Editing a minibinder against an MXAN-0049 immunity protein

Our target was the Immunity MXAN-0049 protein domain-containing protein from Rhodobacterales.

The target sequence, possibly a single domain of that protein: MVWAVYEPSTFGICFPQGEYVGYEEQLQTYYDTEMSDADKQALGMQDRLNSYELGRKFTKVLGPLKEMECPKVFKLKKTPKKLGAMIGPSLPLVSETLKHIIETLEPGVHQFWPIAIELPRNKTWPEQYYGLRIATFLDSFRREQSKEGAWQPLGKLFYSSDTRANAKGLAFAKDVIAGKHLWREVALVQPQICMSDELQQAVADQELYLPKHYPATEV

The starting minibinder, 89 residues long: RSVEEIIAKGKMSKRQQKFARAFVEFLRKNLPDLSDELLREIVTALIPLLRRVNSDKDMEEVILDTADGYDLDIDSSELLEYLKKKINE

Modelled complex:
């Protein structure tokens, strides 16, 4: 069974209000002083920093992040009572507990880097968090085997609303998934995060708070 | 139904609508041969994605992803700069 993970649209446990500290300046410094001409050319930013093209390394096939491309501090606007084991829409930040589950199932596959979760009044969230770049990208989505209305076209790409009914109507090819546990679907915006039954069960067994996620169909 | 009506009735916030209108203005200026039918299709597809996001950065990303999805012959840097300019007017 495949689980479609939907990025949160409203602030909450898995989407806390906050901002990266010093990241824009870090990227500009990296671009001005350290980023190679070859990397600039590969990302189409020979003339100036382009945050959209750089962001594609986080969520698309464009290769692993370099250290200076990774944000290091995320500061919350207020101290939450609970913090999701996965937070943030485009760049997921994950708890150490979730990182361990993922690495147990898929050792050495995904890119993690430590990130500080800062709180008001110079406090720090007690559990270590990590930025996560999901390094597995699949085209397992099968439009013709999916239920009509479960997806919408976006030119050559597709999109599915974050409901249980729509997720259930999405069909994913089992032989393309080939036992992967955590991946992004290249045909589904943003691109869609998917997880295996095994990953979902491990998350549920530890009562971790994830963004909204629903079972889909394997074909 | 006109593109302007589609945006107005899309149940978006004022800022989300401002992003959608800026994108339409950019497309009309830079792709003058784009058919009205295709423009309506693009905007109709864009609306649910804009409704899901609340920050300027995420709205910019959704718009640029939409342009990529339709293989539009536009410069992503120019579009991004245009959006930043129009939104802050």
């Amino acid at each position: 069974m495949v689980w479609a993970v939907y990025e949160p649209s409203t602030f909450g446990i898995c989407f806390p209000q906050g901002e990266y500290v010093g990241y824009e300046e870090q990227l500009q410094t990296y671009y001005d002083t350290e980023m190679s001409d070859a990397d600039k050319q590969a990302l189409g930013m020979q003339d100036r920093l382009n945050s959209y093209e750089l962001g594609r390394k986080f969520t698309k096939v464009l290769g692993p992040l370099k250290e200076m491309e990774c944000p290091k501090v995320f500061k919350l606007k207020k101290t939450p009572k609970k913090l999701g084991a996965m937070i943030g829409p485009s760049l997921p930040l994950v708890s150490e507990t979730l990182k361990h589950i993922i690495e147990t199932l898929e050792p050495g596959v995904h890119q993690f880097w430590p990130i500080a979760i800062e709180l008001p009044r110079n406090k720090t969230w007690p559990e270590q968090y990590y930025g996560l770049r999901i390094a597995t990208f699949l085209d397992s989505f099968r439009r013709e085997q999916s239920k009509e209305g479960a997806w919408q076209p976006l030119g050559k790409l597709f999109y599915s609303s974050d409901t249980r009914a729509n997720a259930k109507g999405l069909a994913f090819a089992k032989d393309v998934i080939a036992g992967k546990h955590l991946w992004r679907e290249v045909a589904l915006v943003q691109p869609q995060i998917c997880m295996s039954d095994e990953l979902q069960q491990a998350v549920a067994d530890q009562e971790l708070y994830l963004p909204k996620h629903y079972p889909a169909t394997e074909v | 139904r006109s593109v302007e009506e589609i945006i107005a009735k899309g149940k978006m916030s004022k800022r989300q609508q401002k992003f959608a209108r800026a994108f339409v203005e950019f497309l009309r200026k830079n792709l003058p041969d784009l058919s009205d039918e295709l423009l309506r299709e693009i905007v109709t597809a864009l609306i649910p994605l804009l409704r899901r996001v609340n920050s300027d950065k995420d709205m910019e990303e959704v718009i640029l992803d939409t342009a990529d999805g339709y293989d539009l012959d536009i410069d992503s840097s120019e579009l991004l700069e245009y959006l930043k300019k129009k939104i802050n007017e």

Every structure and binding change described here was predicted by computation, and none was observed in an experiment.

Trial 1. We began with Asp65Pro, in the binder's fourth helix, where the aspartate hydrogen-bonded to the target's Tyr52. The predicted verdict was that binding worsened. The model could not place this variant reliably on the target. Proline lacks the backbone NH that a helix relies on, so it may have distorted the helix. The starting design remained the template, our best so far and the basis for the next edit.

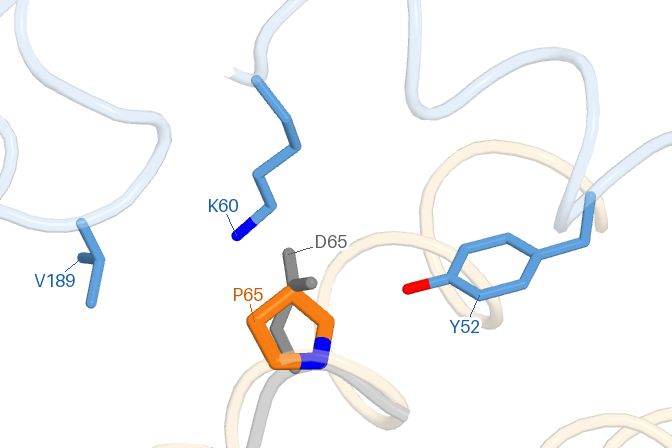
Asp65Pro beside the target's Tyr52, Lys60 and Val189, with the old side chain in gray, the new one in orange and target residues in blue. Dashes in these pictures mark polar contacts in a single prediction; some don't hold up in repeat predictions, and the text doesn't count them.

Trial 2. Next came Leu49Lys/Asp65Glu. The binder's Leu49, in helix 3, rested against the target's Leu154 and Tyr159, while Asp65 made its bond to Tyr52. Following these edits, the binder was predicted to bind far more weakly, and no dependable complex emerged. Putting a charge against nonpolar strand residues was a plausible cause, although the lengthened acid could have contributed.

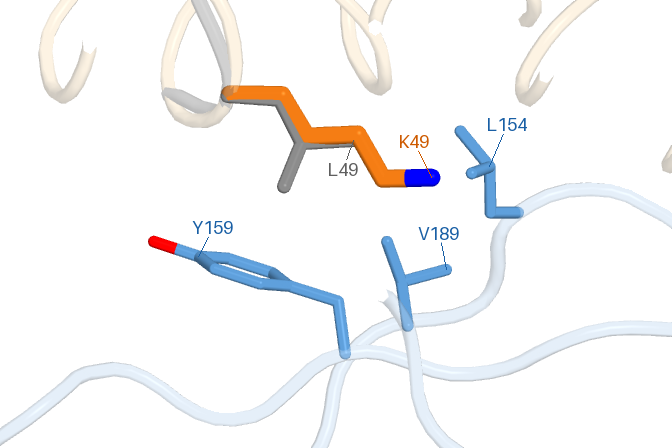
Leu49Lys, with the variant overlaid on the earlier design's pose, near the target's Leu154, Tyr159 and Val189.

Trial 3. Pro48Ala changed a helix 3 residue that lay against the target's Tyr159. The computed effect on binding was essentially nil. Alanine touched the same tyrosine, suggesting that a small nonpolar group served about as well as the proline ring. The template kept proline.

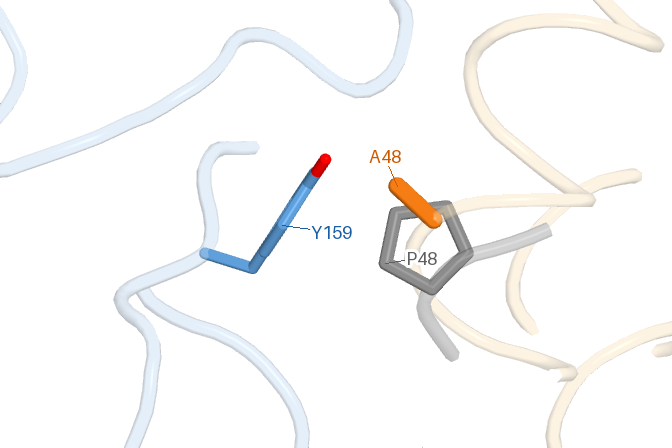
Pro48Ala beside the target's Tyr159.

Trial 4. Thr66Met replaced a helix 4 threonine that packed against the target's Leu154. The change hurt predicted binding and left the binder's position uncertain. Methionine would ordinarily suit a leucine neighbor, so the trouble may have been too little room for its longer side chain.

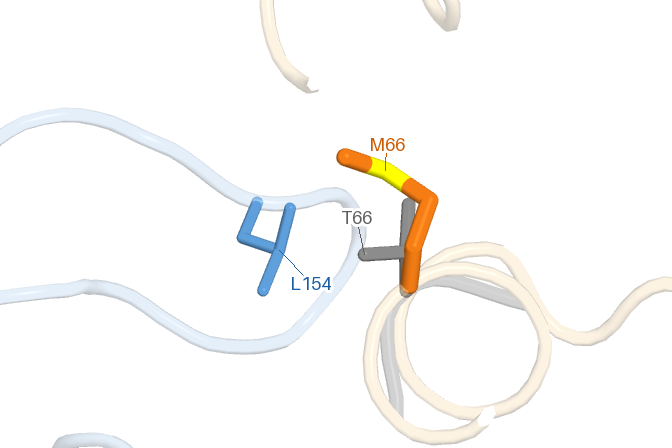
Thr66Met beside the target's Leu154.

Trial 5. Tyr70Asp took us further along helix 4. The tyrosine lay on the target's Leu154 and Gly155 and hydrogen-bonded to the glycine's backbone. Predicted affinity fell far below the template's, with no trustworthy pose. A short, charged aspartate probably could not cover the surface that the flat ring had covered.

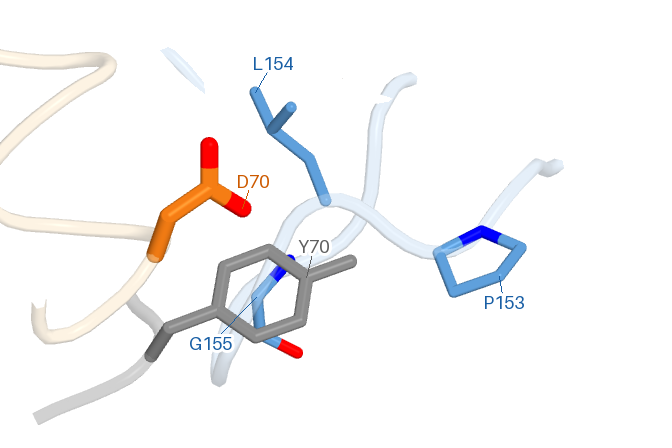
Tyr70Asp near the target's Pro153, Leu154 and Gly155.

Trial 6. Tyr70His replaced that same tyrosine over the target's Leu154 and Gly155. Here the edit kept modelled binding about steady. Histidine preserved both the packing and the hydrogen bond to the Gly155 backbone, so another ring with a polar group appeared able to do the job. With no clear gain, tyrosine stayed.

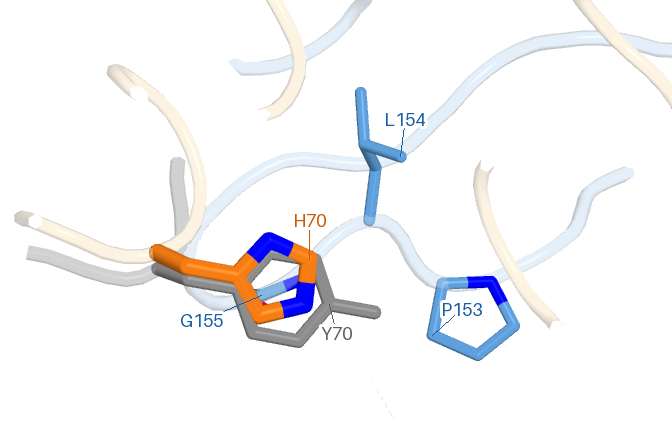
Tyr70His near the target's Pro153, Leu154 and Gly155.

Trial 7. We then had Thr66Phe/Leu80Tyr. Thr66 sat against the target's Leu154, and Leu80, in helix 5, only grazed the target's Asn50, Ser51 and Tyr52. The computed verdict was much worse binding, without a convincing placement. Crowding at position 66 would fit the methionine result, but both edits added bulk, and either could have been responsible.

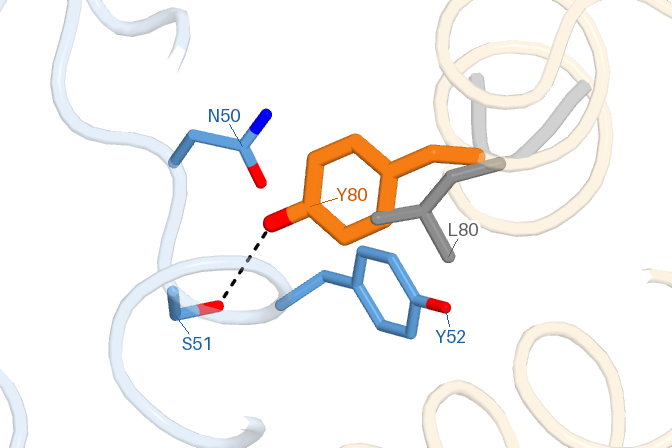
Leu80Tyr near the target's Asn50, Ser51 and Tyr52.

Trial 8. Tyr70Lys/Glu81Lys replaced the ring on the target's Leu154 and Gly155, along with a helix 5 glutamate that formed a salt bridge to the target's Arg48. After these edits, binding was expected to be far weaker, and the model settled on no reliable arrangement. Losing the ring and setting a positive charge opposite an arginine were both likely penalties, which this trial could not separate.

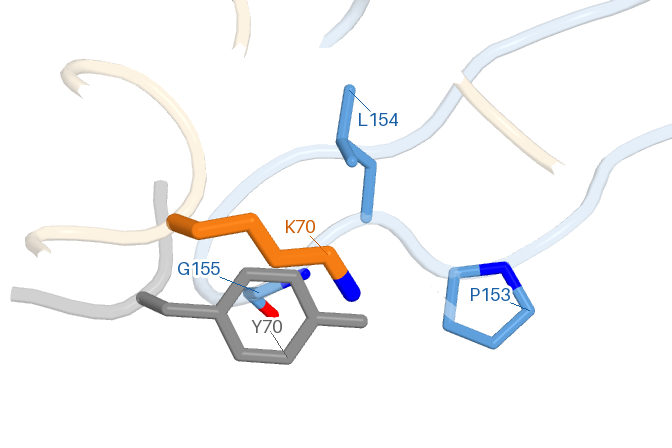
Tyr70Lys near the target's Pro153, Leu154 and Gly155.

Trial 9. Asn54Asp/Asp71Glu altered the loops on either side of helix 4. Asn54 hydrogen-bonded to the backbone of the target's Ser9, and Asp71 packed and paired charges with the target's Lys156. The net effect on predicted binding was negligible. Glu71 kept both interactions, whereas Asp54 merely brushed the target's Ser9 and Thr10. Elsewhere in the binder, Arg52 gained a backbone hydrogen bond to Ser9, and Pro48 lost contact with the target's Tyr159. Gains and losses may have balanced, and neither edit was kept.

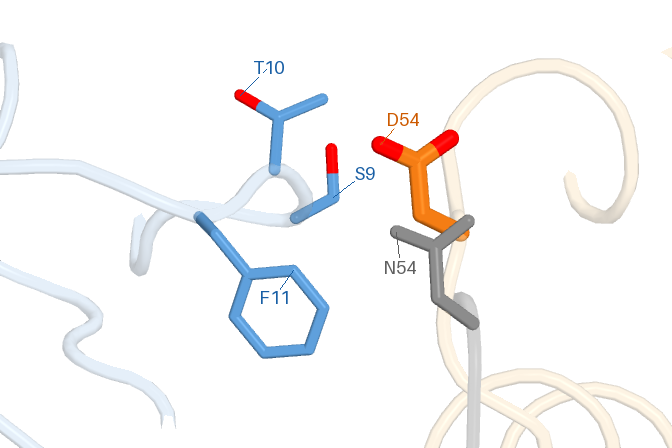
Asn54Asp near the target's Ser9, Thr10 and Phe11.

Trial 10. Thr66Gln returned to the threonine against the target's Leu154. This change hurt computed binding badly and gave no credible pose. Glutamine is long, like methionine, and also ends in a polar amide, so it may have added a poor chemical match to a poor fit.

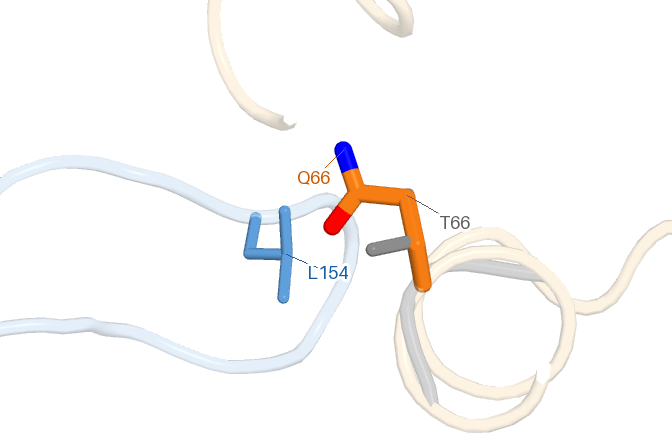
Thr66Gln, with the variant superimposed on the earlier design's pose, beside the target's Leu154.

Trial 11. Thr66Ile/Asp68Gln changed that threonine at the target's Leu154 together with a helix 4 aspartate salt-bridged to the target's Lys156. Modelled affinity declined steeply from the template, and the complex was again uncertain. Isoleucine is somewhat larger than threonine, and neutral glutamine cannot form a salt bridge. Either could have explained the loss.

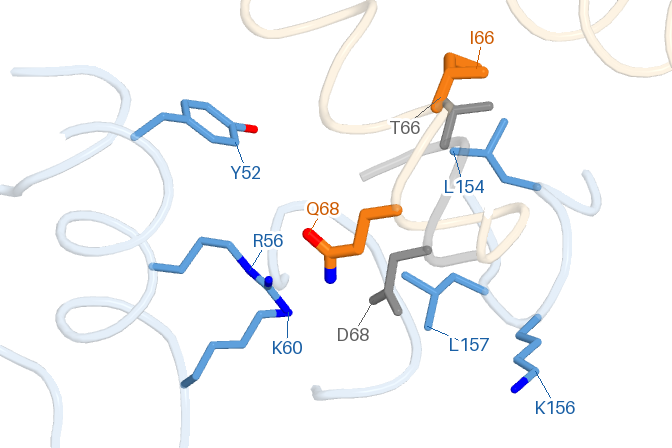
Thr66Ile/Asp68Gln with the target's Tyr52, Arg56, Lys60, Leu154, Lys156 and Leu157.

Trial 12. Glu81Asp shortened the helix 5 acid that paired with the target's Arg48. Here the edit raised predicted binding. Aspartate made the same salt bridge, so the contacts alone did not explain the gain, though a shorter side chain may have had less flexibility to give up on binding. This variant became the template.

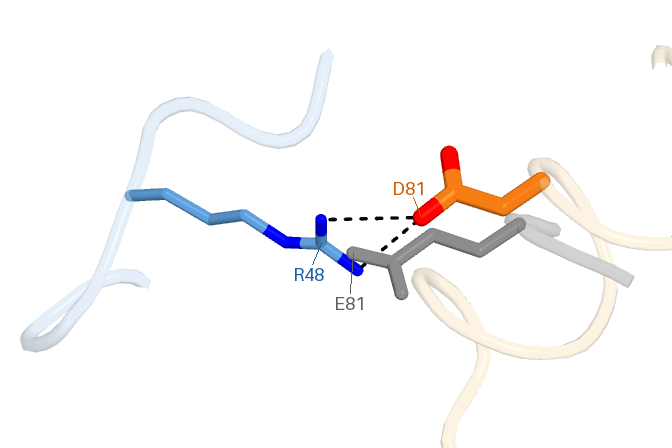
Glu81Asp beside the target's Arg48.

Trial 13. On that template came Arg52Gln/Thr66Ala. The binder's Arg52, in helix 3, hydrogen-bonded to the backbone of the target's Ser160, and Thr66 still met Leu154. The verdict from the model was roughly unchanged binding. Gln52 made a backbone hydrogen bond to the target's Ser9 and another bond to Ser161, while Ala66 still reached Leu154. That fitted the idea that position 66 needed to stay small, although alanine was not tested alone. Neither edit went forward.

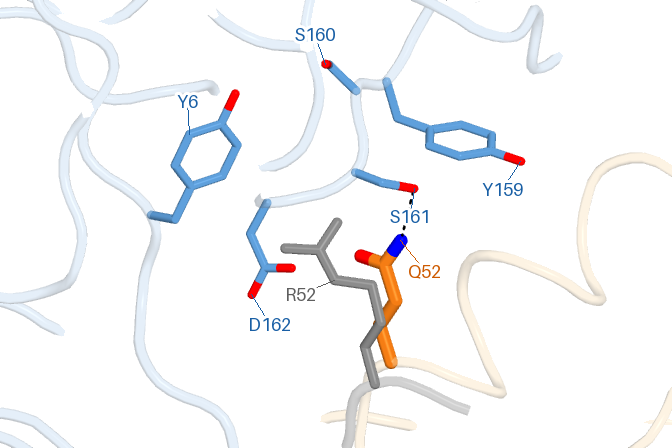
Arg52Gln with the target's Tyr6, Tyr159, Ser160, Ser161 and Asp162.

Trial 14. Next was Glu61Gln/Ser77Asn. In this template, Glu61 in helix 4 only skimmed the target's Tyr52, and Ser77 in helix 5 hydrogen-bonded to the target's Asn50. Following these edits, the binder was predicted to bind more strongly. Gln61 packed against Tyr52, and Asn77 traded the serine's hydrogen bond for packing against the target's Arg48 and Asn50. Closer surface contact may have helped at either position, and both edits joined the template.

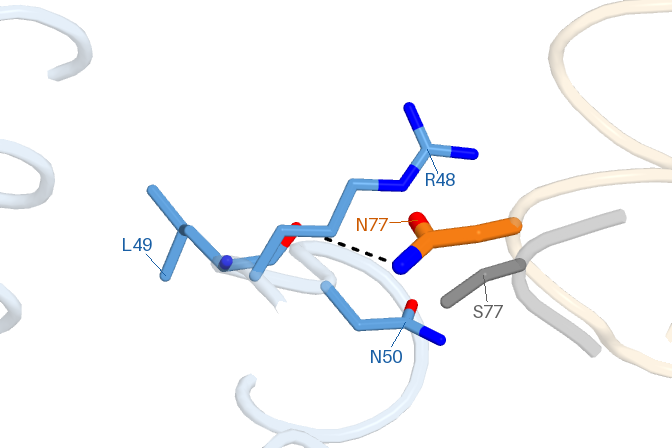
Ser77Asn near the target's Arg48, Leu49 and Asn50.

Trial 15. Leu64Phe/Ser76Thr changed a helix 4 leucine lying on the target's Tyr52 and a helix 5 serine hydrogen-bonded to the target's Asn50 and Glu53. The computed effect on binding was favorable. Phe64 stayed against Tyr52, and Thr76 kept the serine's bonds while also touching that tyrosine. The binder's Asp65 lost its bond to Tyr52 and met the target's Val189, Gln61 lost its packing on Tyr52, and Asp68 lost a salt bridge to the target's Arg56. An aromatic ring and an extra methyl group around Tyr52 may together have outweighed those losses. Both edits were carried forward.

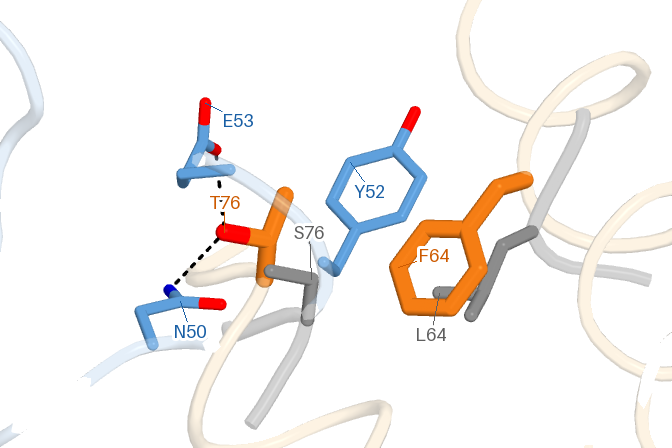
Leu64Phe/Ser76Thr near the target's Asn50, Tyr52 and Glu53.

Trial 16. Ser55Thr altered a serine in the loop before helix 4 that had no consistent contact with the target. The change helped predicted binding. Thr55 packed against the target's Phe11 and Phe15, although the binder's Pro48 no longer touched Tyr159. Threonine's added methyl group probably supplied a nonpolar surface for those rings, and the edit was kept.

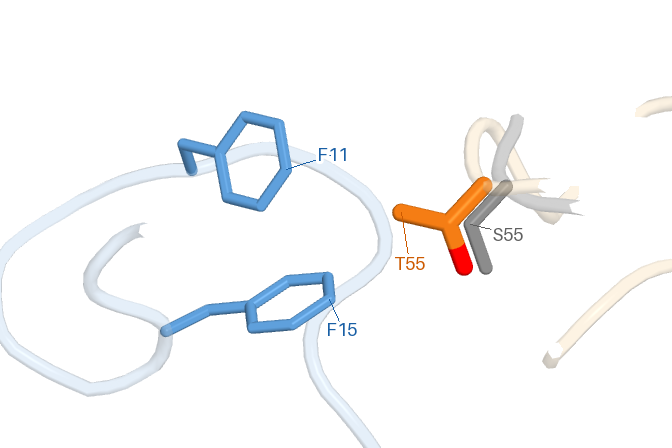
Ser55Thr beside the target's Phe11 and Phe15.

That last variant, Ser55Thr/Glu61Gln/Leu64Phe/Ser76Thr/Ser77Asn/Glu81Asp, was the best overall. It had a confidently modelled interface and was predicted to bind far better than the starting design.

Its sequence: RSVEEIIAKGKMSKRQQKFARAFVEFLRKNLPDLSDELLREIVTALIPLLRRVNTDKDMEQVIFDTADGYDLDIDTNELLDYLKKKINE

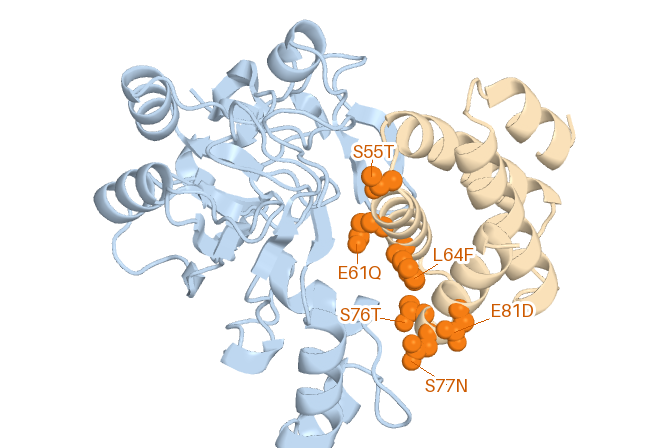
The whole final complex, with the target in pale blue, the binder in pale orange and the side chains that differ from the start as orange spheres.

So what did this target want from a binder? Around its Leu154, Gly155 and Tyr159, the predictions favored a nonpolar residue at binder position 49, a small one at 66, and a ring, tyrosine or histidine, at 70. The target's Lys156 was held by acids at binder positions 68 and 71 and by a backbone hydrogen bond from Gly69. Its Arg48 favored an acid at 81, with aspartate ahead of glutamate.

Around the target's Tyr52 and Asn50, the predictions favored phenylalanine at 64 with threonine at 76, and asparagine at 77 with glutamine at 61, each tested only as a pair. Against its Phe11 and Phe15, they favored threonine at 55. The binder's Arg52 and Asn54 added hydrogen bonds to the target's backbone, but these positions seemed more forgiving, as did 48.

The predictions argued against proline at 65, larger side chains at 66, and a charged residue in place of the ring at 70. On the weaker evidence of paired edits, they also discouraged lysine at 49 or 81 and removing the charge at 68. What they favored throughout was modest reshaping that preserved the charge pairs and fitted more closely against the target's aromatic rings.